Mutating a minibinder against a non-canonical purine NTP pyrophosphatase

The binder covered a largely hydrophobic surface, formed by loops and a helical stretch and bordered by charged residues, on the non-canonical purine NTP pyrophosphatase of a Candidatus Saccharibacteria bacterium. The 65-residue minibinder met it with its second and third helices and nearby loops. All structures and binding outcomes here were computed, not measured.

Target sequence: MKFVYVTGNEHKAKLFNDMVGLKIEHEKADVEEIQSLDLAEIIEHKAKSAYKKLNKPVIVEDTKLVFNELGKLPGPLIKWFLESIGVEGLCKLLDGRDKSAVAGAAIACFDGENLEIFEKELSGKLSDKPRGKSGFGWNVVFIPTGSDRTLGEMNQAEFKKYYLQIKPFKELRRYLDSQEA

Starting binder: MSAEEKLEAIAAELRARGEDELARVFERFAENARRNGSRPWSDELAQRLFRALARVVGLKPPFER

The two are predicted to dock like this:
Amino acid sequence: MKFVYVTGNEHKAKLFNDMVGLKIEHEKADVEEIQSLDLAEIIEHKAKSAYKKLNKPVIVEDTKLVFNELGKLPGPLIKWFLESIGVEGLCKLLDGRDKSAVAGAAIACFDGENLEIFEKELSGKLSDKPRGKSGFGWNVVFIPTGSDRTLGEMNQAEFKKYYLQIKPFKELRRYLDSQEA
Amino acid sequence: MSAEEKLEAIAAELRARGEDELARVFERFAENARRNGSRPWSDELAQRLFRALARVVGLKPPFER
């Protein structure tokens, strides 16, 4: 069974394969997306929509960044926050507040019959200001538990160490290996 | 009230409380709801978003029953 990773972003596809340790092909699809505070609900809808568009087994991914001070927000709506107020705005939002946060992701596999959803998350906090460089929006503001650096300040090895704690690539790899048998 | 109207009311309340960054986010939600209808933004989602804010900013629901 051959899954495709649904993305139109070549950089994201390369990172995905580096993390999962495979050479999975990627494809762009105009996926119907819903807004929700529930990442599992979002990823299920995304997986089914992507399968319908591509008519082949799919892997889809989505992320969240939760500020404990804001309850469940931004959660899966983090992209809206970034687009509306930028990384500087995220830092301002928590000025004088508890900066604790949770970064997480969901990855789903759907082959037209079986849906598997994997979720993972890692606690951390927001920095007072953006620090470092990043190809991904909020990396410059998230400091994972176990480090005093933002993800954007990390070298490749350190970044991978924490990225694998934020996203369920090990669980995905185990599942994909089981589908080869 | 429509999801758009609820999101606008939340944004206005956030502005009134000096929560300018949050207000800007919710104004963008409302703008999207206006353009695309209620498909990505349900009344239920608008209420959940409000509840997520209520503890932190002392926000009273503009739509309390």

Each variant was built on and compared with the current lead, initially the starting binder. Mutated residues belong to the binder, and the residues they contact belong to the target.

Val25Phe + Asn32Gly + Ala52Trp replaced residues resting against target Phe81, Ser84 and Ile85 (Val25), Trp80 (Asn32) and Leu73 (Ala52). Predicted binding was greatly reduced. The binder could not be placed reliably; the two large rings may have crowded the interface, and glycine may have loosened helix 2.

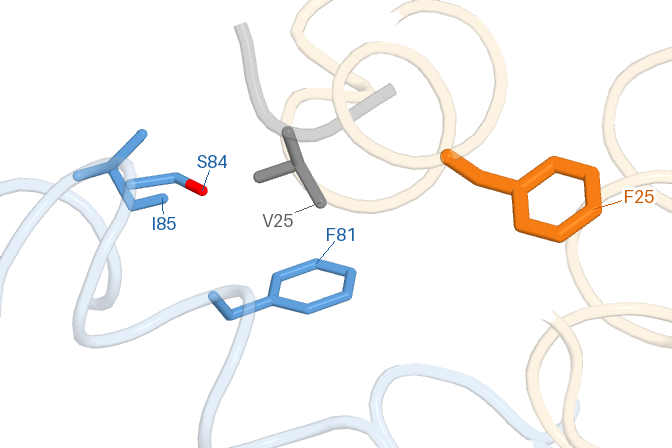
Val25Phe overlaid on the earlier complex near Phe81, Ser84 and Ile85, with the old side chain gray, the new one orange and target residues blue. The close-ups each come from a single predicted structure, whose polar contacts are dashed; the text goes by what most predictions agree on, which may be fewer bonds.

Leu22Phe + Leu45Gln + Leu49Phe + Val56Gln altered contacts with, respectively, Phe81 and Leu93, Gln35 and Ser36, Leu37 and Leu73, and Glu69 and Leu70. The modelled interface deteriorated sharply. Both glutamines formed hydrogen bonds to the target backbone, but the binder shifted and Phe49 left the old leucine partners. The new bonds apparently could not replace the original fit.

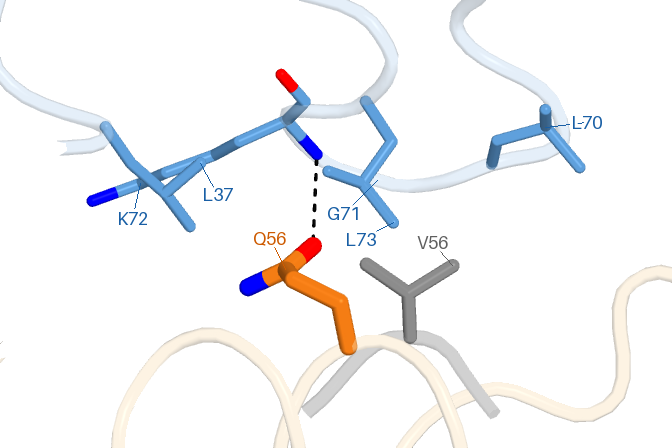
Val56Gln near target Leu70, Lys72 and Leu73, with the old binder overlaid on the new position.

Leu22Phe + Trp41Phe changed the leucine against Phe81 and Leu93 and the loop tryptophan against Gln35 and Trp80. Predicted binding was much weaker. Phe22 gained Leu70 but lost Phe81, and Phe41 kept only Trp80, perhaps because its smaller ring could not span both partners.

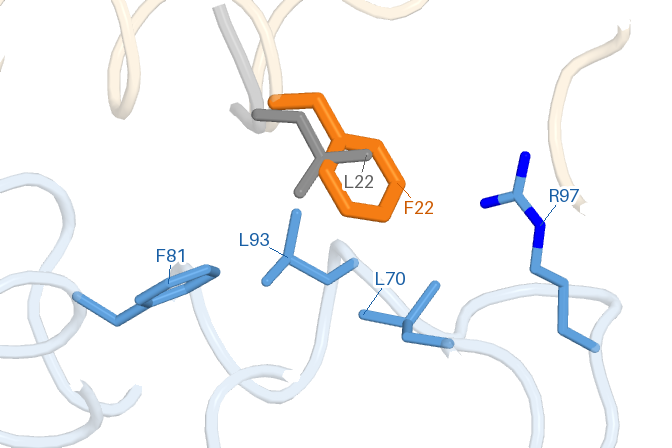
Leu22Phe beside target Leu70, Phe81 and Leu93.

In Glu19Asp + Phe29Leu + Ala52Ser, the original residues formed a salt bridge with Arg97, lay against Leu77 and Trp80, and touched Leu73, respectively. The modelled interaction got far weaker. The binder moved, the salt bridge disappeared and Leu29 reached only Trp80, suggesting that the shorter side chains lacked reach.

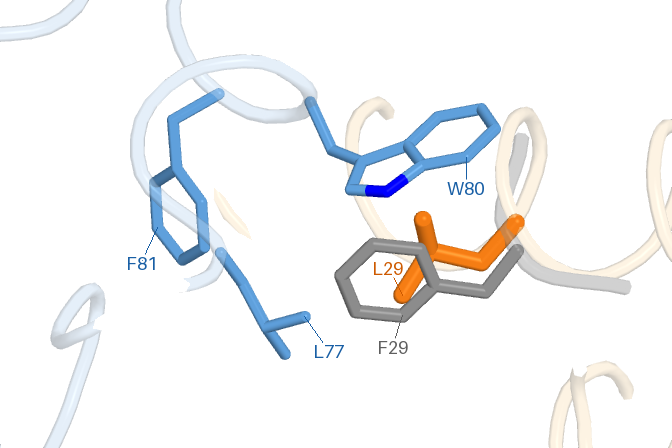
Phe29Leu beside target Leu77, Trp80 and Phe81.

Arg28Lys + Pro40Val + Ala52Met replaced residues contacting Trp80 and Ser84 (Arg28), Gln35 (Pro40) and Leu73 (Ala52). Predicted binding was improved, and this variant became the current lead. Lys28 only grazed its partners, but Val40 formed a backbone-to-backbone hydrogen bond with Gln35, and Met52 added Leu37 and Lys72. Valine has the backbone NH that proline lacks, which may explain the bond, though no mutation was tested alone.

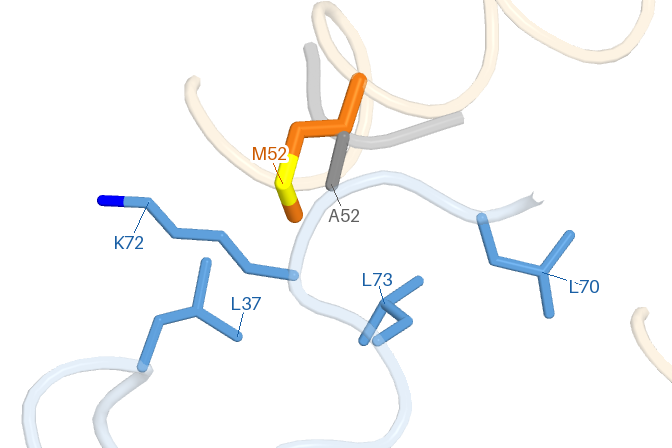
Ala52Met among target Leu37, Lys72 and Leu73.

Glu21Gln + Arg24Phe + Phe29Asn changed a glutamate that touched Ile85 and formed a salt bridge with Lys92, an arginine against Ile85, and the ring against Leu77 and Trp80. Predicted binding was greatly reduced. Gln21 moved to Leu93, Phe24 moved to Ser84, and Asn29 kept only Trp80. Lost hydrophobic coverage of Ile85 and Leu77 probably contributed.

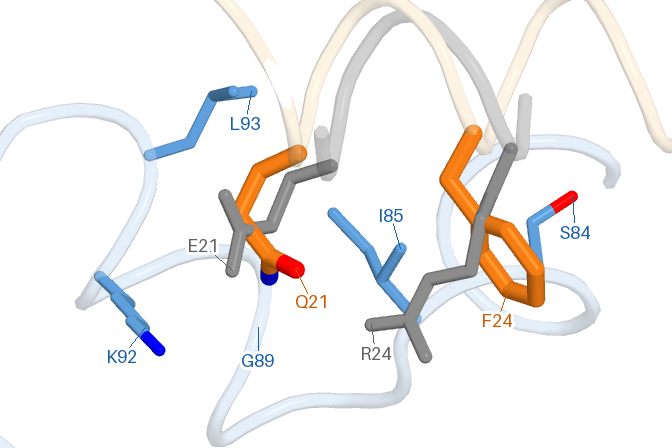
Glu21Gln and Arg24Phe near target Ser84, Ile85, Lys92 and Leu93.

Val25Asp + Leu49Met + Met52Leu altered the valine against Phe81 and Ile85 and two residues sharing Leu37 and Leu73, of which Met52 also touched Lys72. The modelled interface deteriorated severely, and no dependable binding arrangement emerged. Burying a carboxylate against hydrophobic residues is costly, making Asp25 a plausible cause.

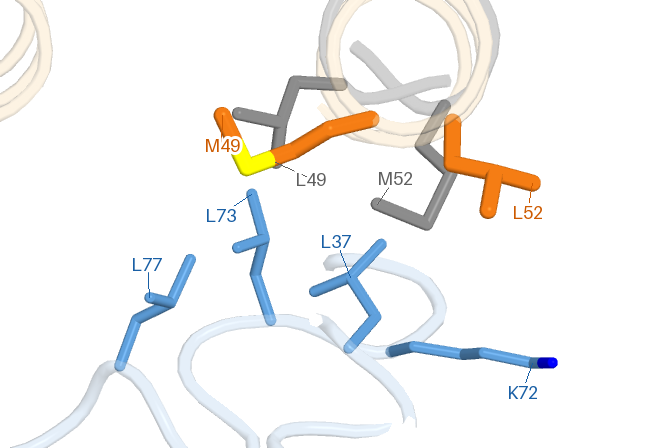
Met52Leu and Leu49Met overlaid on the earlier complex near target Leu37, Leu73 and Leu77.

Leu22Tyr + Arg24Glu + Leu45Thr + Leu49Ala changed contacts with, respectively, Phe81 and Leu93, Ile85, the Gln35–Leu37 loop, and Leu37 and Leu73. Predicted binding was far weaker. The binder's position became uncertain, possibly because shrinking two leucines stripped nonpolar surface from helix 3.

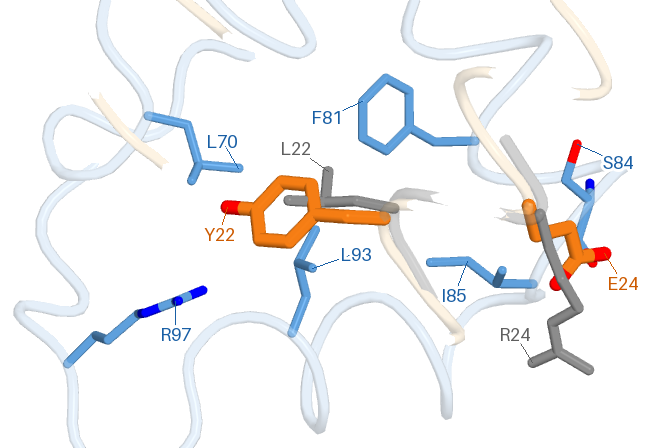
Leu22Tyr and Arg24Glu overlaid on the earlier complex near target Phe81, Ile85 and Leu93.

Arg24His + Val25Leu replaced neighbours that both touched Ile85, with Val25 also against Phe81. The modelled interaction got much weaker. Leu25 lay against Trp80, Phe81 and Ser84, but neither new residue reached Ile85, and the salt bridges to target Arg97 and Lys92 were lost. The larger leucine may have disturbed the seating of helix 2.

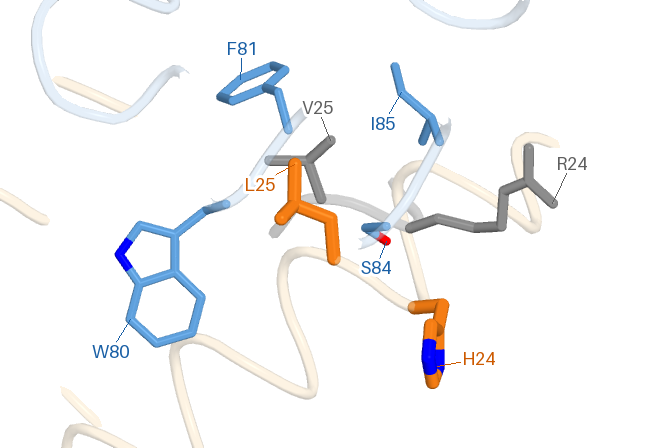
Val25Leu and Arg24His near target Trp80, Phe81, Ser84 and Ile85.

Leu22Ile + Arg48Lys changed the leucine against Phe81 and Leu93 and the arginine against Leu37. Predicted binding was reduced. Ile22 lost Phe81 and Lys48 only brushed Leu37, suggesting that shape mattered even when hydrophobicity and charge were conserved.

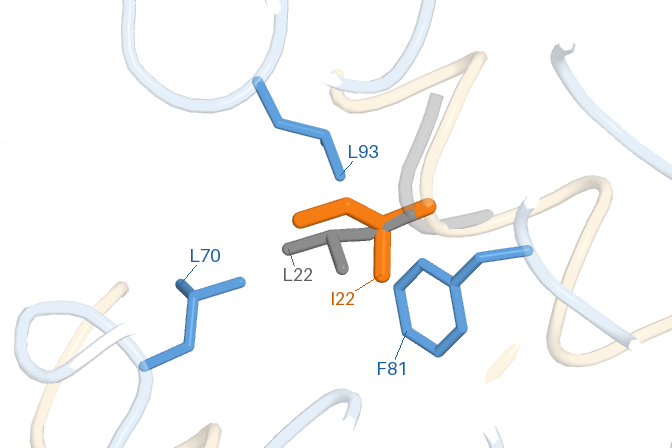
Leu22Ile beside target Leu70, Phe81 and Leu93.

Glu19Trp + Phe26Trp + Leu49His replaced the salt-bridge partner of Arg97, a ring that grazed Leu73, and the leucine against Leu37 and Leu73. The modelled interface deteriorated markedly. Trp19 reached Leu70, Leu93 and Arg97, Trp26 met Leu73 and Phe81, and His49 traded Leu73 for Leu77. These gains apparently did not offset losing the salt bridge and the backbone hydrogen bond to target Gln35.

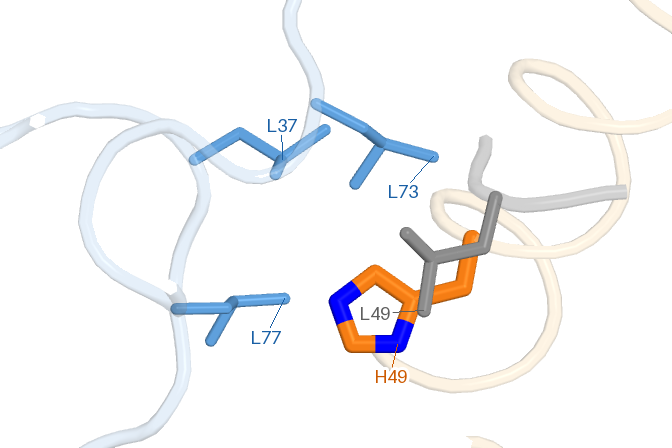
Leu49His among target Leu37, Leu73 and Leu77.

Phe26Ala + Arg48Pro changed that same ring near Leu73 and the arginine against Leu37. Predicted binding was much weaker, with no reliable placement of the binder. Proline disrupts helices and the phenylalanine may have supported the binder's core, so the fold itself may have suffered.

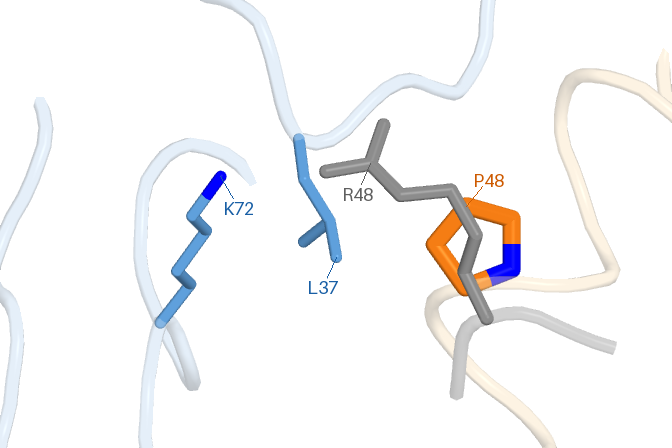
Arg48Pro overlaid on the earlier complex near target Leu37 and Lys72.

Met52Thr + Val56Thr altered the methionine against Leu37, Lys72 and Leu73 and the valine against Glu69 and Leu70. The modelled interaction got stronger, and the variant became the current lead. Thr52 kept only Leu73, Thr56 kept both partners, and binder Arg48 gained a salt bridge with target Asp38. That bridge may have helped, but the threonines' own contacts did not explain the gain.

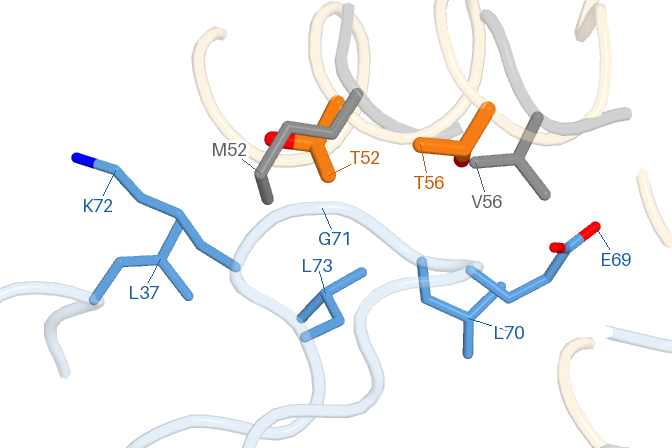
Met52Thr and Val56Thr near target Glu69, Leu70 and Leu73.

Lys28His + Arg39Leu replaced a lysine against Trp80 and an arginine in a salt bridge with Glu32. Predicted binding was weaker. His28 kept Trp80, touched Ser84 and formed a hydrogen bond with Glu83, whereas Leu39 only skimmed Glu32 and Ile34. The lost charge pair may have outweighed the new contacts.

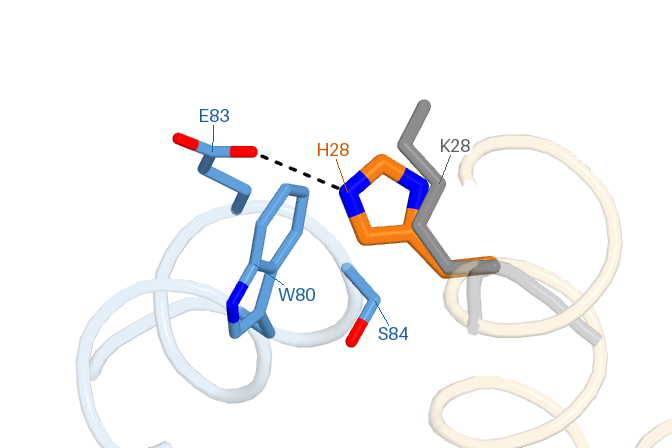
Lys28His beside target Trp80, Glu83 and Ser84.

Leu22Arg + Arg39Met + Leu49Asn + Leu53Arg changed the arginine paired with Glu32 and leucines touching Phe81 and Leu93 (Leu22), Leu37 and Leu73 (Leu49), and Leu73 (Leu53). The modelled interface deteriorated greatly. No trustworthy arrangement was found, probably because charged and polar groups now faced the hydrophobic patch.

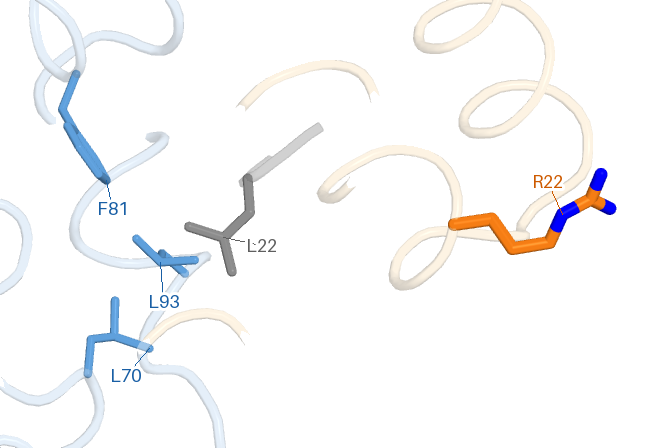
Leu22Arg overlaid on the earlier complex near target Leu70, Phe81 and Leu93.

Glu21Ile + Asn32Gln + Ser38Pro + Glu44Arg replaced the glutamate against Ile85 and Lys92, the asparagine against Trp80, and two residues without stable target contacts. Predicted binding was improved, making this the current lead. Ile21 gave up the Lys92 salt bridge but covered Ile85, Lys92 and Leu93. Gln32 kept Trp80, while Pro38 and Arg44 made no lasting contact. Binder Lys28 gained a salt bridge with target Glu83 and binder Arg24 a hydrogen bond to the target Ser84 backbone, although the bridge to target Asp38 was lost. A closer fit along helix 2 may explain the gain, which cannot be assigned to one mutation.

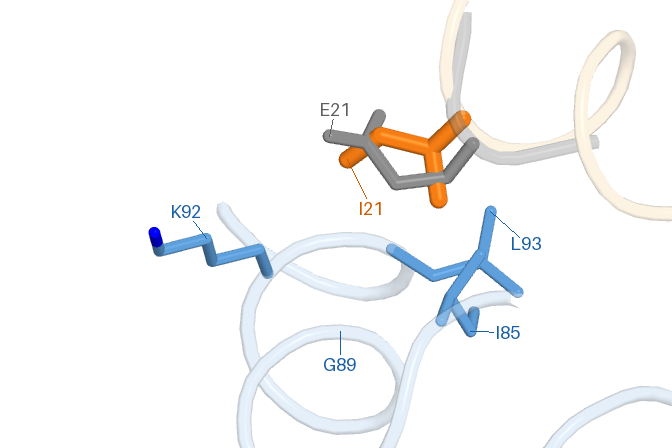
Glu21Ile beside target Ile85, Lys92 and Leu93.

This variant was the best overall, with a confidently modelled interface and far stronger predicted binding than the start. It carried Glu21Ile + Arg28Lys + Asn32Gln + Ser38Pro + Pro40Val + Glu44Arg + Ala52Thr + Val56Thr.

Final binder: MSAEEKLEAIAAELRARGEDILARVFEKFAEQARRNGPRVWSDRLAQRLFRTLARTVGLKPPFER

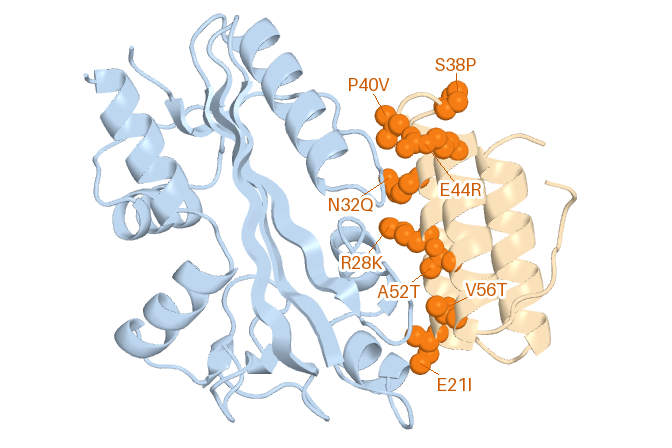
The final complex, with the target pale blue, the binder pale orange and side chains that differ from the start shown as orange spheres.

Although mutations were always tested in groups, the predictions favored a closely fitted hydrophobic centre. On binder helix 2, this meant Ile21, Leu22, Val25 and an aromatic Phe29 against target Leu77, Trp80, Phe81, Ile85 and Leu93. Binder Trp41 spanned target Gln35 and Trp80, while binder Leu45 and Leu49 covered the target's Gln35–Leu37 loop and Leu73. Compact threonines suited binder positions 52 and 56, beside target Leu73 and Leu70.

At the rim, the predictions favored binder Glu19, Lys28 and Arg39 opposite target Arg97, Glu83 and Glu32, long arginines at binder positions 24 and 48, and a backbone hydrogen bond from binder Val40 to target Gln35. They disfavored variants that put charge or extra bulk at binder positions 22 and 25, shrank the rings at 29 and 41, replaced Leu49, or placed proline or glycine within the contacting helices.